Interviewer: The target is a bacterial acyltransferase.

Target sequence: MSVTHENTFFGLPEIWSLPAPPPGFDRIGKDVRIADTVTLYRRGEDWPGRGIILGDGVVLFDRVRLVVGDFALNQQANLVLGNRVWVNTNVYLSGEGGLLIEDGVLIGPGAKILSAGHGIDGLPENIIDHALTYGTTRICQGAWIGAGAGVLEGVTVGKGAVVGAGAVVTRNIPPFAIAVGNPARFLRWRKGFNACNSSGVAGRLRKWLQHVLRCL

Starting minibinder: SDAEDFAAELADTYYAQADATDDPIERQVLELRAQLILLINAAEDDPEELYNELMEVIEEEAAAASGKQRRRIEEQRDFLRSFFERYEELRR

Folding the sequences together gives this model.
């Protein structure tokens, strides 16, 4: 028999479920758990198919911050978490430029995943006076973003990829790769996902390479 | 091994060149080359099988493309062939 709420969760502090979602969530699936310390920045009334959207089984731990900003000012804003996404303590997620986190993604404590930045080239001299830059960021199914890692706007972290703790991801990460460092670079494949040892990995590698070549 | 060190150093060189360029297409090419090198180097026991699979995809995509895109893809084929010949020489 399953318990309708949890006192402990993998040895982490107790996480409570609200009787109703906190204000600012546009859709919440079943079996979602949201710590009462989670904060949002979400404004604007007319939401043409966008929002802060959580799939089934999502867990948002303590002090997670979700930012989409003011939808009246930014048509790219969107923040979508798929099913069974776990977001550990003190994580910052920006959907200001669009952020899609697919099913089964794990996000380690203190990670920062961005979809917006500031222009830095040319005038004006002060960066604060530059327009924001936006790029849709995607964390593909089953990836693991390590503790304290950063992911910059417009980056795709491939299916099942691992981003090492403290890494700064400035460019796309292939499926099932382990990437580490600042800036993050390919370290190796996850064991068991080497193309020589798996036809499933070979098929995914083929699709990745086809896509990259077609963009040249 | 000498082959592994060669691959790692060459990939680092391509990433450094990618970081230095303002041309988005040149950056993409240099990053792709680094990634292909590291894929081969991570293959452990059978880098030739992975090389052949990658070359098959590159050749298929070159045949399907035209103009500048085809030439860019063919350059990656030529690059990967040259890299793998040297890599295998060092493994022997």
């Amino acid at each position: 028999m399953s318990v309708t709420h949890e006192n402990t969760f993998f040895g982490l502090p107790e996480i409570w479920s609200l009787p109703a979602p906190p204000p600012g969530f546009d859709r919440i699936g079943k079996d979602v758990r949201i710590a009462d310390t989670v904060t949002l920045y979400r404004r604007g009334e007319d939401w043409p198919g966008r929002g802060i959207i959580l799939g089934d089984g999502v867990v948002l731990f303590d002090r997670v911050r979700l930012v989409v900003g003011d939808f009246a000012l930014n048509q790219q804003a969107n923040l979508v978490l798929g099913n069974r996404v776990w977001v550990n303590t003190n994580v910052y997620l920006s959907g200001e430029g669009g952020l899609l986190i697919e099913d089964g993604v794990l996000i380690g404590p203190g990670a920062k995943i961005l979809s917006a930045g500031h222009g830095i080239d040319g005038l004006p001299e002060n960066i604060i006076d530059h327009a924001l830059t936006y790029g849709t960021t995607r964390i593909c199914q089953g990836a693991w973003i390590g503790a304290g890692a950063g992911v910059l706007e417009g980056v795709t972290v491939g299916k099942g990829a691992v981003v090492g703790a403290g890494a700064v991801v400035t460019r796309n990460i292939p499926p099932f790769a382990i990437a580490v460092g600042n800036p993050a670079r390919f370290l190796r494949w996850r064991k068991g996902f080497n193309a020589c040892n798996s036809s499933g990995v070979a098929g995914r590698l083929r699709k990745w390479l086809q896509h990259v070549l077609r963009c040249l | 091994s000498d082959a592994e060190d060669f691959a790692a150093e060459l990939a680092d060189t391509y990433y450094a060149q990618a970081d230095a360029t303002d041309d988005p297409i040149e950056r993409q090419v240099l990053e792709l080359r680094a990634q292909l090198i590291l894929l081969i180097n991570a293959a452990e026991d059978d880098p030739e099988e992975l090389y052949n699979e990658l070359m098959e995809v590159i050749e298929e995509e070159a045949a399907a493309a035209s103009g500048k895109q085809r030439r860019r893809i063919e350059e990656q084929r030529d690059f990967l062939r040259s890299f793998f010949e040297r890599y295998e020489e060092l493994r022997r």

Designer: Every structure and binding outcome here comes from prediction, and none has been measured.

Interviewer: Suppose Q35D/L39M is introduced into the binder. What happens to its binding?

Designer: It is predicted to improve, so this variant becomes the current lead. Both positions lie in helix 2. Gln35 rests against the target's Trp208, whereas Asp35 forms a salt bridge with target Arg171, displacing the binder's Asp19. Leu39 meets target Trp189, Leu205 and Trp208. The longer, more flexible Met39 gives up Leu205 but adds Pro174, Phe186 and a backbone hydrogen bond to Trp189. The substitutions arrive together, so neither can take the credit alone.

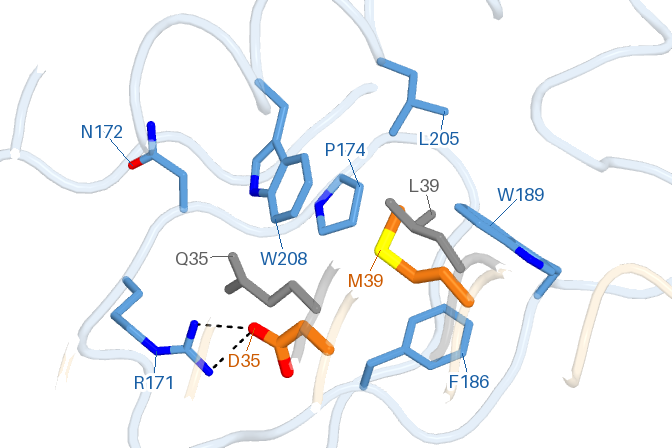
Q35D/L39M with target Arg171, Phe186, Trp189 and Trp208, showing old side chains in gray, new ones in orange and target residues in blue. In every panel, a dashed line is a polar contact in that particular model; some don't hold up in repeat predictions, and the text doesn't count them.

Interviewer: Is the E53F variant a stronger binder than the current lead, or a weaker one?

Designer: A stronger one, by prediction, and E53F is carried forward. Glu53, in helix 3, only grazes the target's Cys196 and Ala202. Phe53 settles against both and reaches target Leu205 and Arg206. An aromatic ring probably suits this largely nonpolar patch better than a carboxylate does. Nearby, target Gln210 loses contact with binder Val57 but gains a hydrogen bond with binder Glu61.

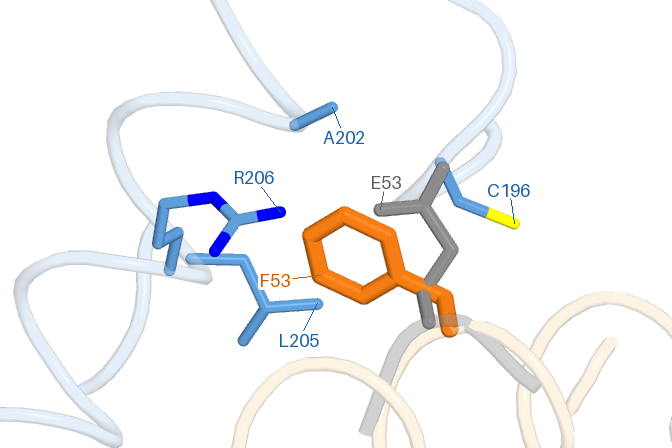
E53F with target Cys196, Ala202, Leu205 and Arg206.

Interviewer: Does A18K hurt binding?

Designer: Yes, predicted binding suffers badly. Ala18, in helix 1, lies at the edge of the target's Arg185. With lysine there the binder shifts, and Lys18 pairs with target Glu102 while sitting near the like charge of Arg138. New contacts form, but the binder's Tyr15 and Asp19 both leave Arg185. A long positive side chain seems unwelcome beside that arginine, and Ala18 stays.

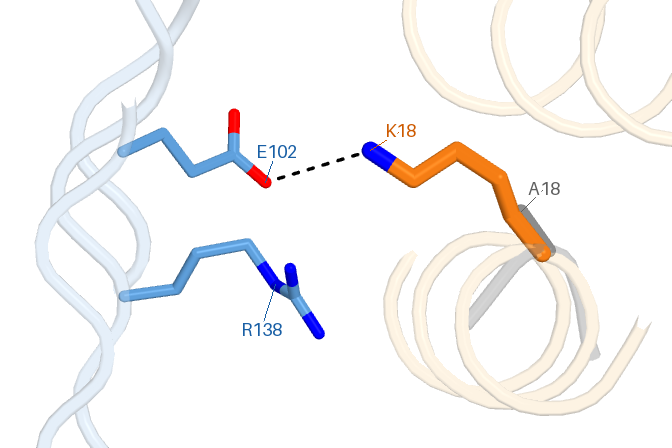
A18K with target Glu102 and Arg138, the old binder overlaid on the new pose.

Interviewer: Is D19E/R72I harmful or helpful to the complex?

Designer: Harmful, as modelled, so neither is kept. In helix 1, Glu19 preserves Asp19's salt bridge to target Arg185. In helix 4, Ile72 lies against target Leu216 as Arg72 does. The binder's Glu31, however, loses its own bridge to Arg185, and added nonpolar contacts elsewhere do not compensate. The longer acid may disturb the sharing of that arginine, but either substitution could be responsible.

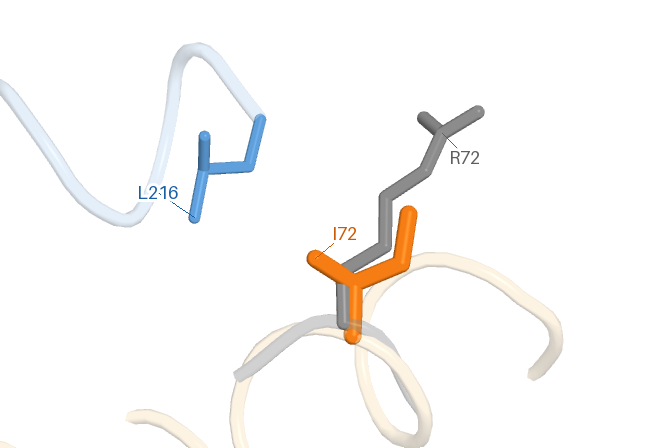
R72I with target Leu216.

Interviewer: Is it true that L36M would impair recognition of the target?

Designer: True, and the predicted loss is large, so Leu36 stays. This helix 2 leucine only brushes the target's Trp208 and Leu209, and Met36 makes no lasting contact. Farther off, binder Tyr15 and Glu31 lose their links to target Arg185, and binder Asp35 its bridge to Arg171. The small local change does not readily explain so large an effect.

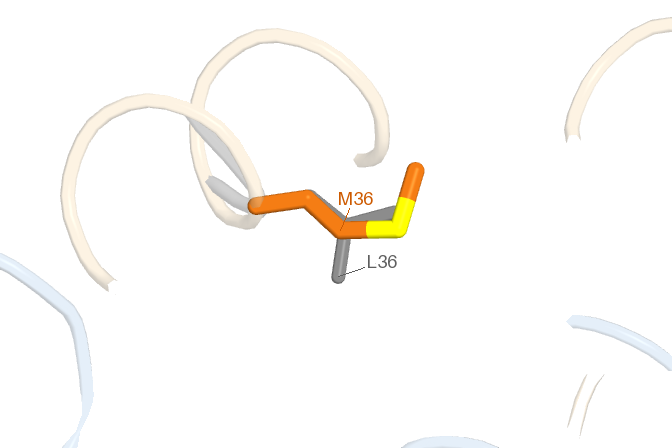
L36M, the old binder overlaid on the new pose, with no target residue near enough to draw.

Interviewer: Does binding survive M39S intact?

Designer: No, it is expected to weaken sharply. In the current lead, Met39 nestles among the target's Phe186, Trp189 and Trp208. Serine retains only the contact with Trp189, without the backbone hydrogen bond, and binder Leu54 also parts from target Leu209. A small polar side chain probably leaves this aromatic cluster unfilled. Met39 stays.

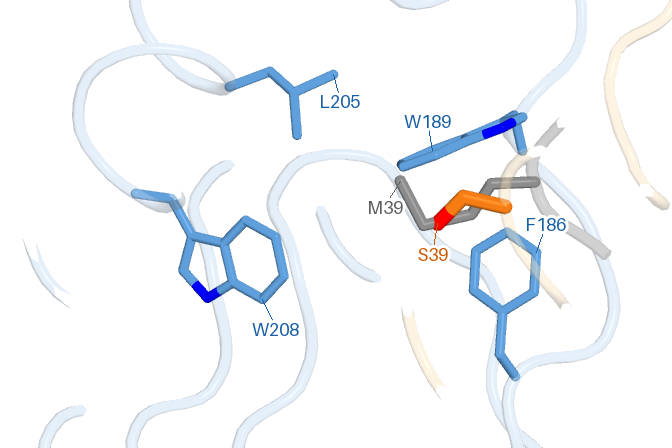
M39S with target Phe186, Trp189, Leu205 and Trp208.

Interviewer: Suppose M39D goes in instead. What happens?

Designer: Binding would probably be far weaker, so it is dropped. Asp39 keeps methionine's contact and backbone hydrogen bond with target Trp189, but loses Phe186 and Trp208. The binder's Asp35 also loses its bridge to target Arg171. The hydrogen bond is apparently not enough, and placing a charge among aromatic rings is likely costly.

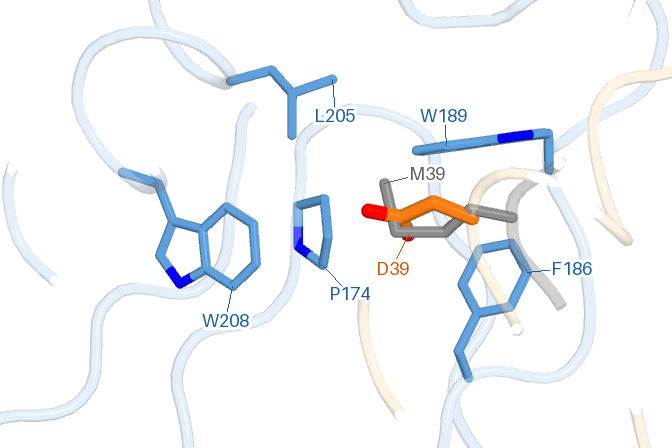
M39D with target Pro174, Phe186, Trp189, Leu205 and Trp208.

Interviewer: Which better describes E31K/E60L, stronger than the current lead or weaker?

Designer: Much weaker in the prediction, and both glutamates stay. Glu31, in helix 2, bridges the target's Arg171 and Arg185. Lys31 instead pairs with target Glu102, near Arg138, while binder Asp19 and Asp35 lose their usual arginine partners. In helix 3, Leu60 trades Glu60's salt bridge with target Arg206 for a faint touch. Each substitution removes an acid facing arginine, so both may contribute.

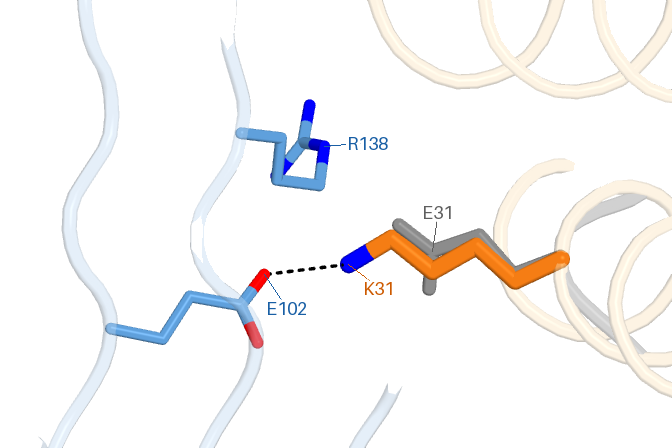
E31K with target Glu102 and Arg138, the old binder overlaid on the new pose.

Interviewer: Does L54F hurt binding?

Designer: No, it is predicted to help, and it joins the current lead. Leu54, in helix 3, touches the target's Leu209, while Phe54 spans both Leu205 and Leu209, a helical turn apart. The larger ring plausibly covers this hydrophobic stripe more fully. Binder Leu36 also closes on target Trp208, and binder Met39 on target Pro174.

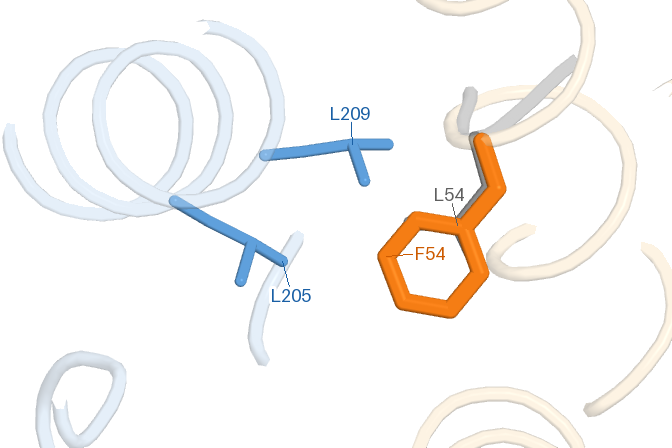
L54F with target Leu205 and Leu209.

Interviewer: Is E61Q harmful or helpful?

Designer: Neither; it is computed to be roughly neutral, so Glu61 stays. This helix 3 glutamate lies against the target's Gln210 and Leu213, with a hydrogen bond to Gln210 and a salt bridge to Arg214. Glutamine, similar in shape but uncharged, keeps the packing and loses both polar links. That suggests those links are dispensable.

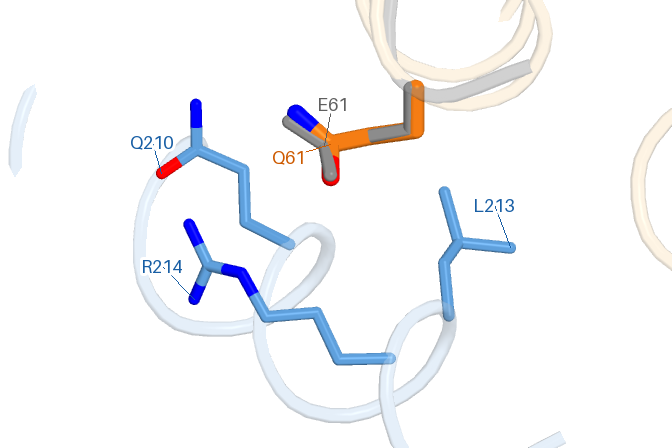
E61Q with target Gln210, Leu213 and Arg214.

Interviewer: R72Q would impair recognition of the target. True?

Designer: Not true; predicted recognition holds steady. Arg72 leans on the target's terminal Leu216, which the shorter Gln72 scarcely reaches, and binder Gln69 loses its packing against target Arg214. These helix 4 contacts seem to contribute little. With no gain, the current lead stands.

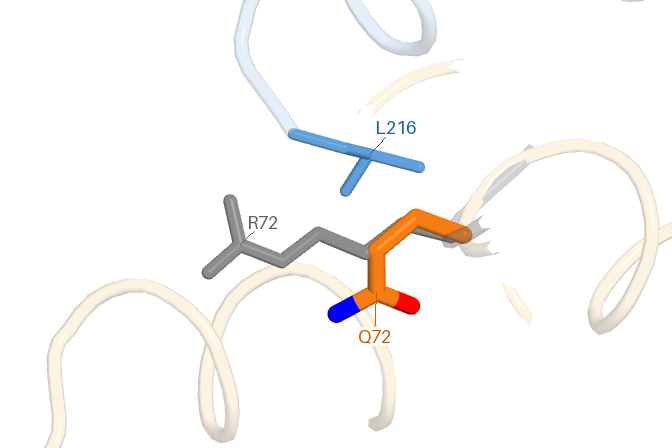
R72Q with target Leu216.

Interviewer: Does binding come through E61K intact?

Designer: No, it weakens in the model, and the variant is set aside. Lys61 still lies against the target's Gln210 and Leu213 but lacks glutamate's polar links. Glutamine loses those without penalty, so the likelier problem is lysine itself, perhaps its positive charge near target Arg214.

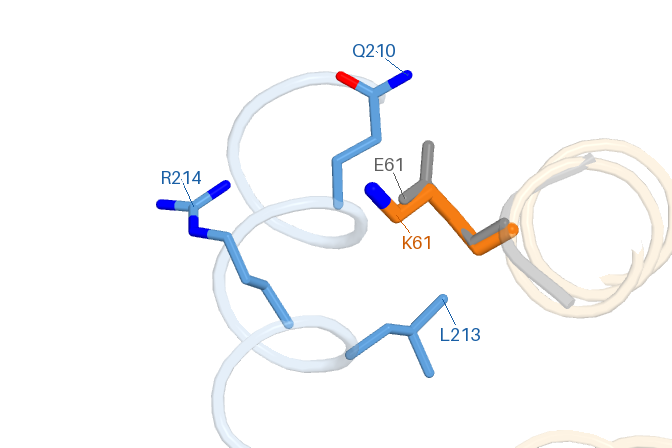
E61K with target Gln210, Leu213 and Arg214.

Interviewer: What would happen if I25M were introduced?

Designer: The prediction is for little change, so it is not adopted. Ile25, early in helix 2, skims the target's Cys215 and Leu216. Methionine makes fuller contact with Leu216, but extra contact at the very end of the target chain appears to be worth little.

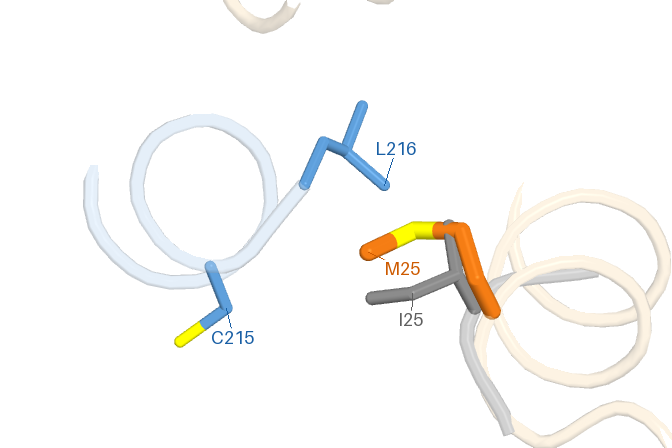
I25M with target Cys215 and Leu216.

Interviewer: Is the L38I variant stronger or weaker than the current lead?

Designer: Far weaker, by prediction, so Leu38 stays. Either side chain meets the target's Phe186 from helix 2. The losses lie elsewhere: binder Glu44 gives up a hydrogen bond to the backbone of target Gly192, and binder Leu50 leaves target Trp189. Isoleucine branches closer to the backbone and may alter how the helix sits, though the contacts at position 38 do not show why.

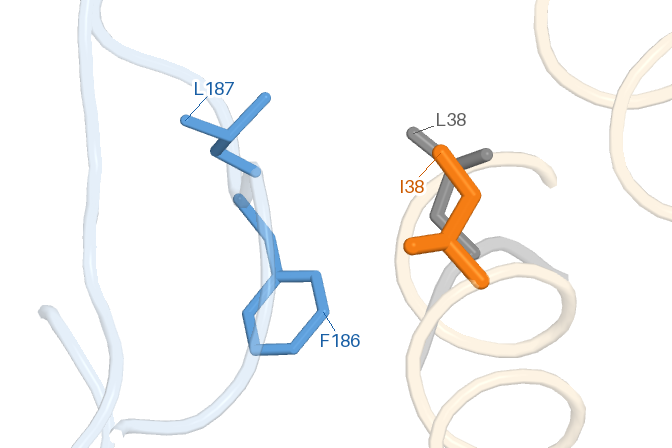
L38I with target Phe186 and Leu187.

Interviewer: Does E61I hurt binding?

Designer: Yes, it lowers predicted binding and is not kept. Ile61 touches the target's Gln210, Leu213 and Arg214 but cannot form glutamate's hydrogen bond or salt bridge. Taken with the glutamine and lysine variants, this suggests the position prefers a polar side chain without positive charge.

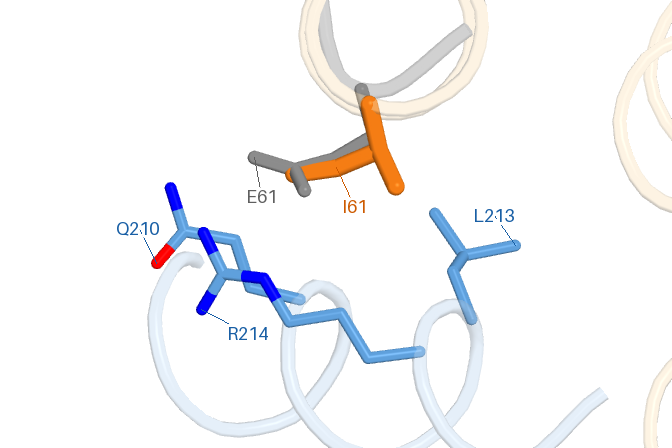
E61I with target Gln210, Leu213 and Arg214.

Interviewer: Is I25V harmful or helpful to the complex?

Designer: Neither; modelled binding is about the same, and Ile25 stays. The shorter valine loses isoleucine's light touch on target Cys215 and Leu216, while binder Ala42 picks up target Arg188. Since neither more nor less contact moves the result, position 25 looks peripheral.

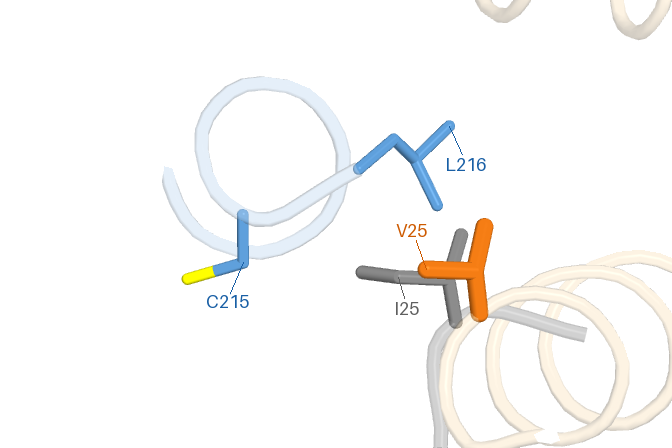
I25V with target Cys215 and Leu216.

Interviewer: Is it true that M39A/E60W would impair recognition?

Designer: True, severely so in the prediction, and neither is kept. Ala39 still touches the target's Phe186 and Trp189 but loses Pro174, Trp208 and the backbone hydrogen bond. Trp60 gives up the salt bridge to target Arg206 and finds no stable partner. The bridges to target Arg171 and Arg185 are also disrupted. The result fits a need for bulk at position 39, but the two effects cannot be separated.

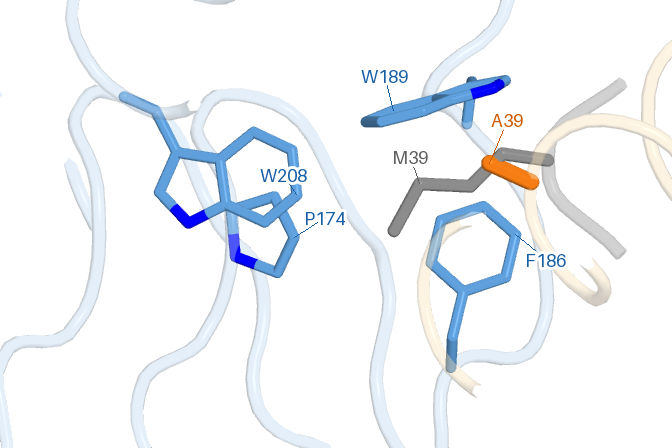
M39A with target Pro174, Phe186, Trp189 and Trp208.

Interviewer: Does binding survive E31R intact?

Designer: No, it is predicted to weaken greatly, so Glu31 stays. Where glutamate bridges the target's Arg171 and Arg185, Arg31 pairs with target Glu102 and lies against the like-charged Arg138. Binder Tyr15, Asp19 and Asp35 lose their usual arginine partners too. With position 60 untouched, this variant isolates the charge reversal at 31, which probably repels this side of the binder from the arginine pair.

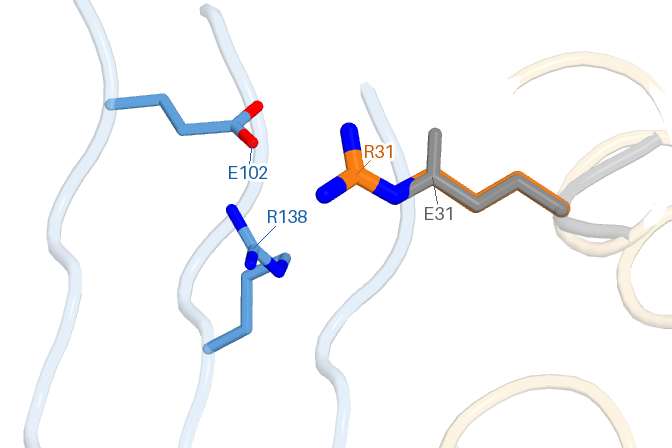
E31R with target Glu102 and Arg138, the old binder overlaid on the new pose.

Interviewer: Which design comes out best overall?

Designer: The one carrying Q35D/L39M/E53F/L54F. It is predicted to bind far better than the starting design, with a confidently modelled interface.

Final sequence: SDAEDFAAELADTYYAQADATDDPIERQVLELRADLILMINAAEDDPEELYNFFMEVIEEEAAAASGKQRRRIEEQRDFLRSFFERYEELRR

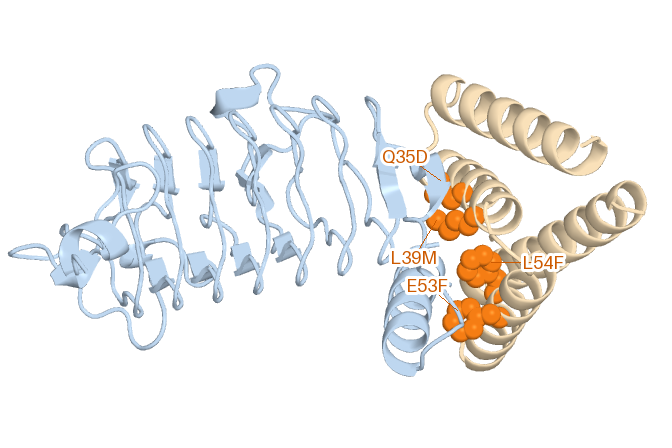
The whole final complex, with the target pale blue, the binder pale orange and side chains that differ from the start as orange spheres.

Interviewer: What does this target want from a binder?

Designer: The predictions favor a well-filled hydrophobic center flanked by acids. On helix 2, that means a long nonpolar side chain such as Met39 among the target's Phe186, Trp189 and Trp208, with leucines kept at 36 and 38. On helix 3, it means phenylalanines at 53 and 54, covering target Cys196, Ala202, Leu205 and Leu209.

Beside that center, they favor binder Asp19, Glu31 and Asp35 facing target Arg171 and Arg185, with the clearest evidence for Glu31. Binder Glu56 and Glu60 pair with target Arg206, though no variant isolates their value. Position 61 accepts glutamate or glutamine, and positions 25 and 72 show some tolerance.

They disfavor positive charge at binder positions 18, 31 and 61, isoleucine at 61, and small or charged residues at 39. Even conservative substitutions, such as L36M and L38I, are best avoided beside the central methionine.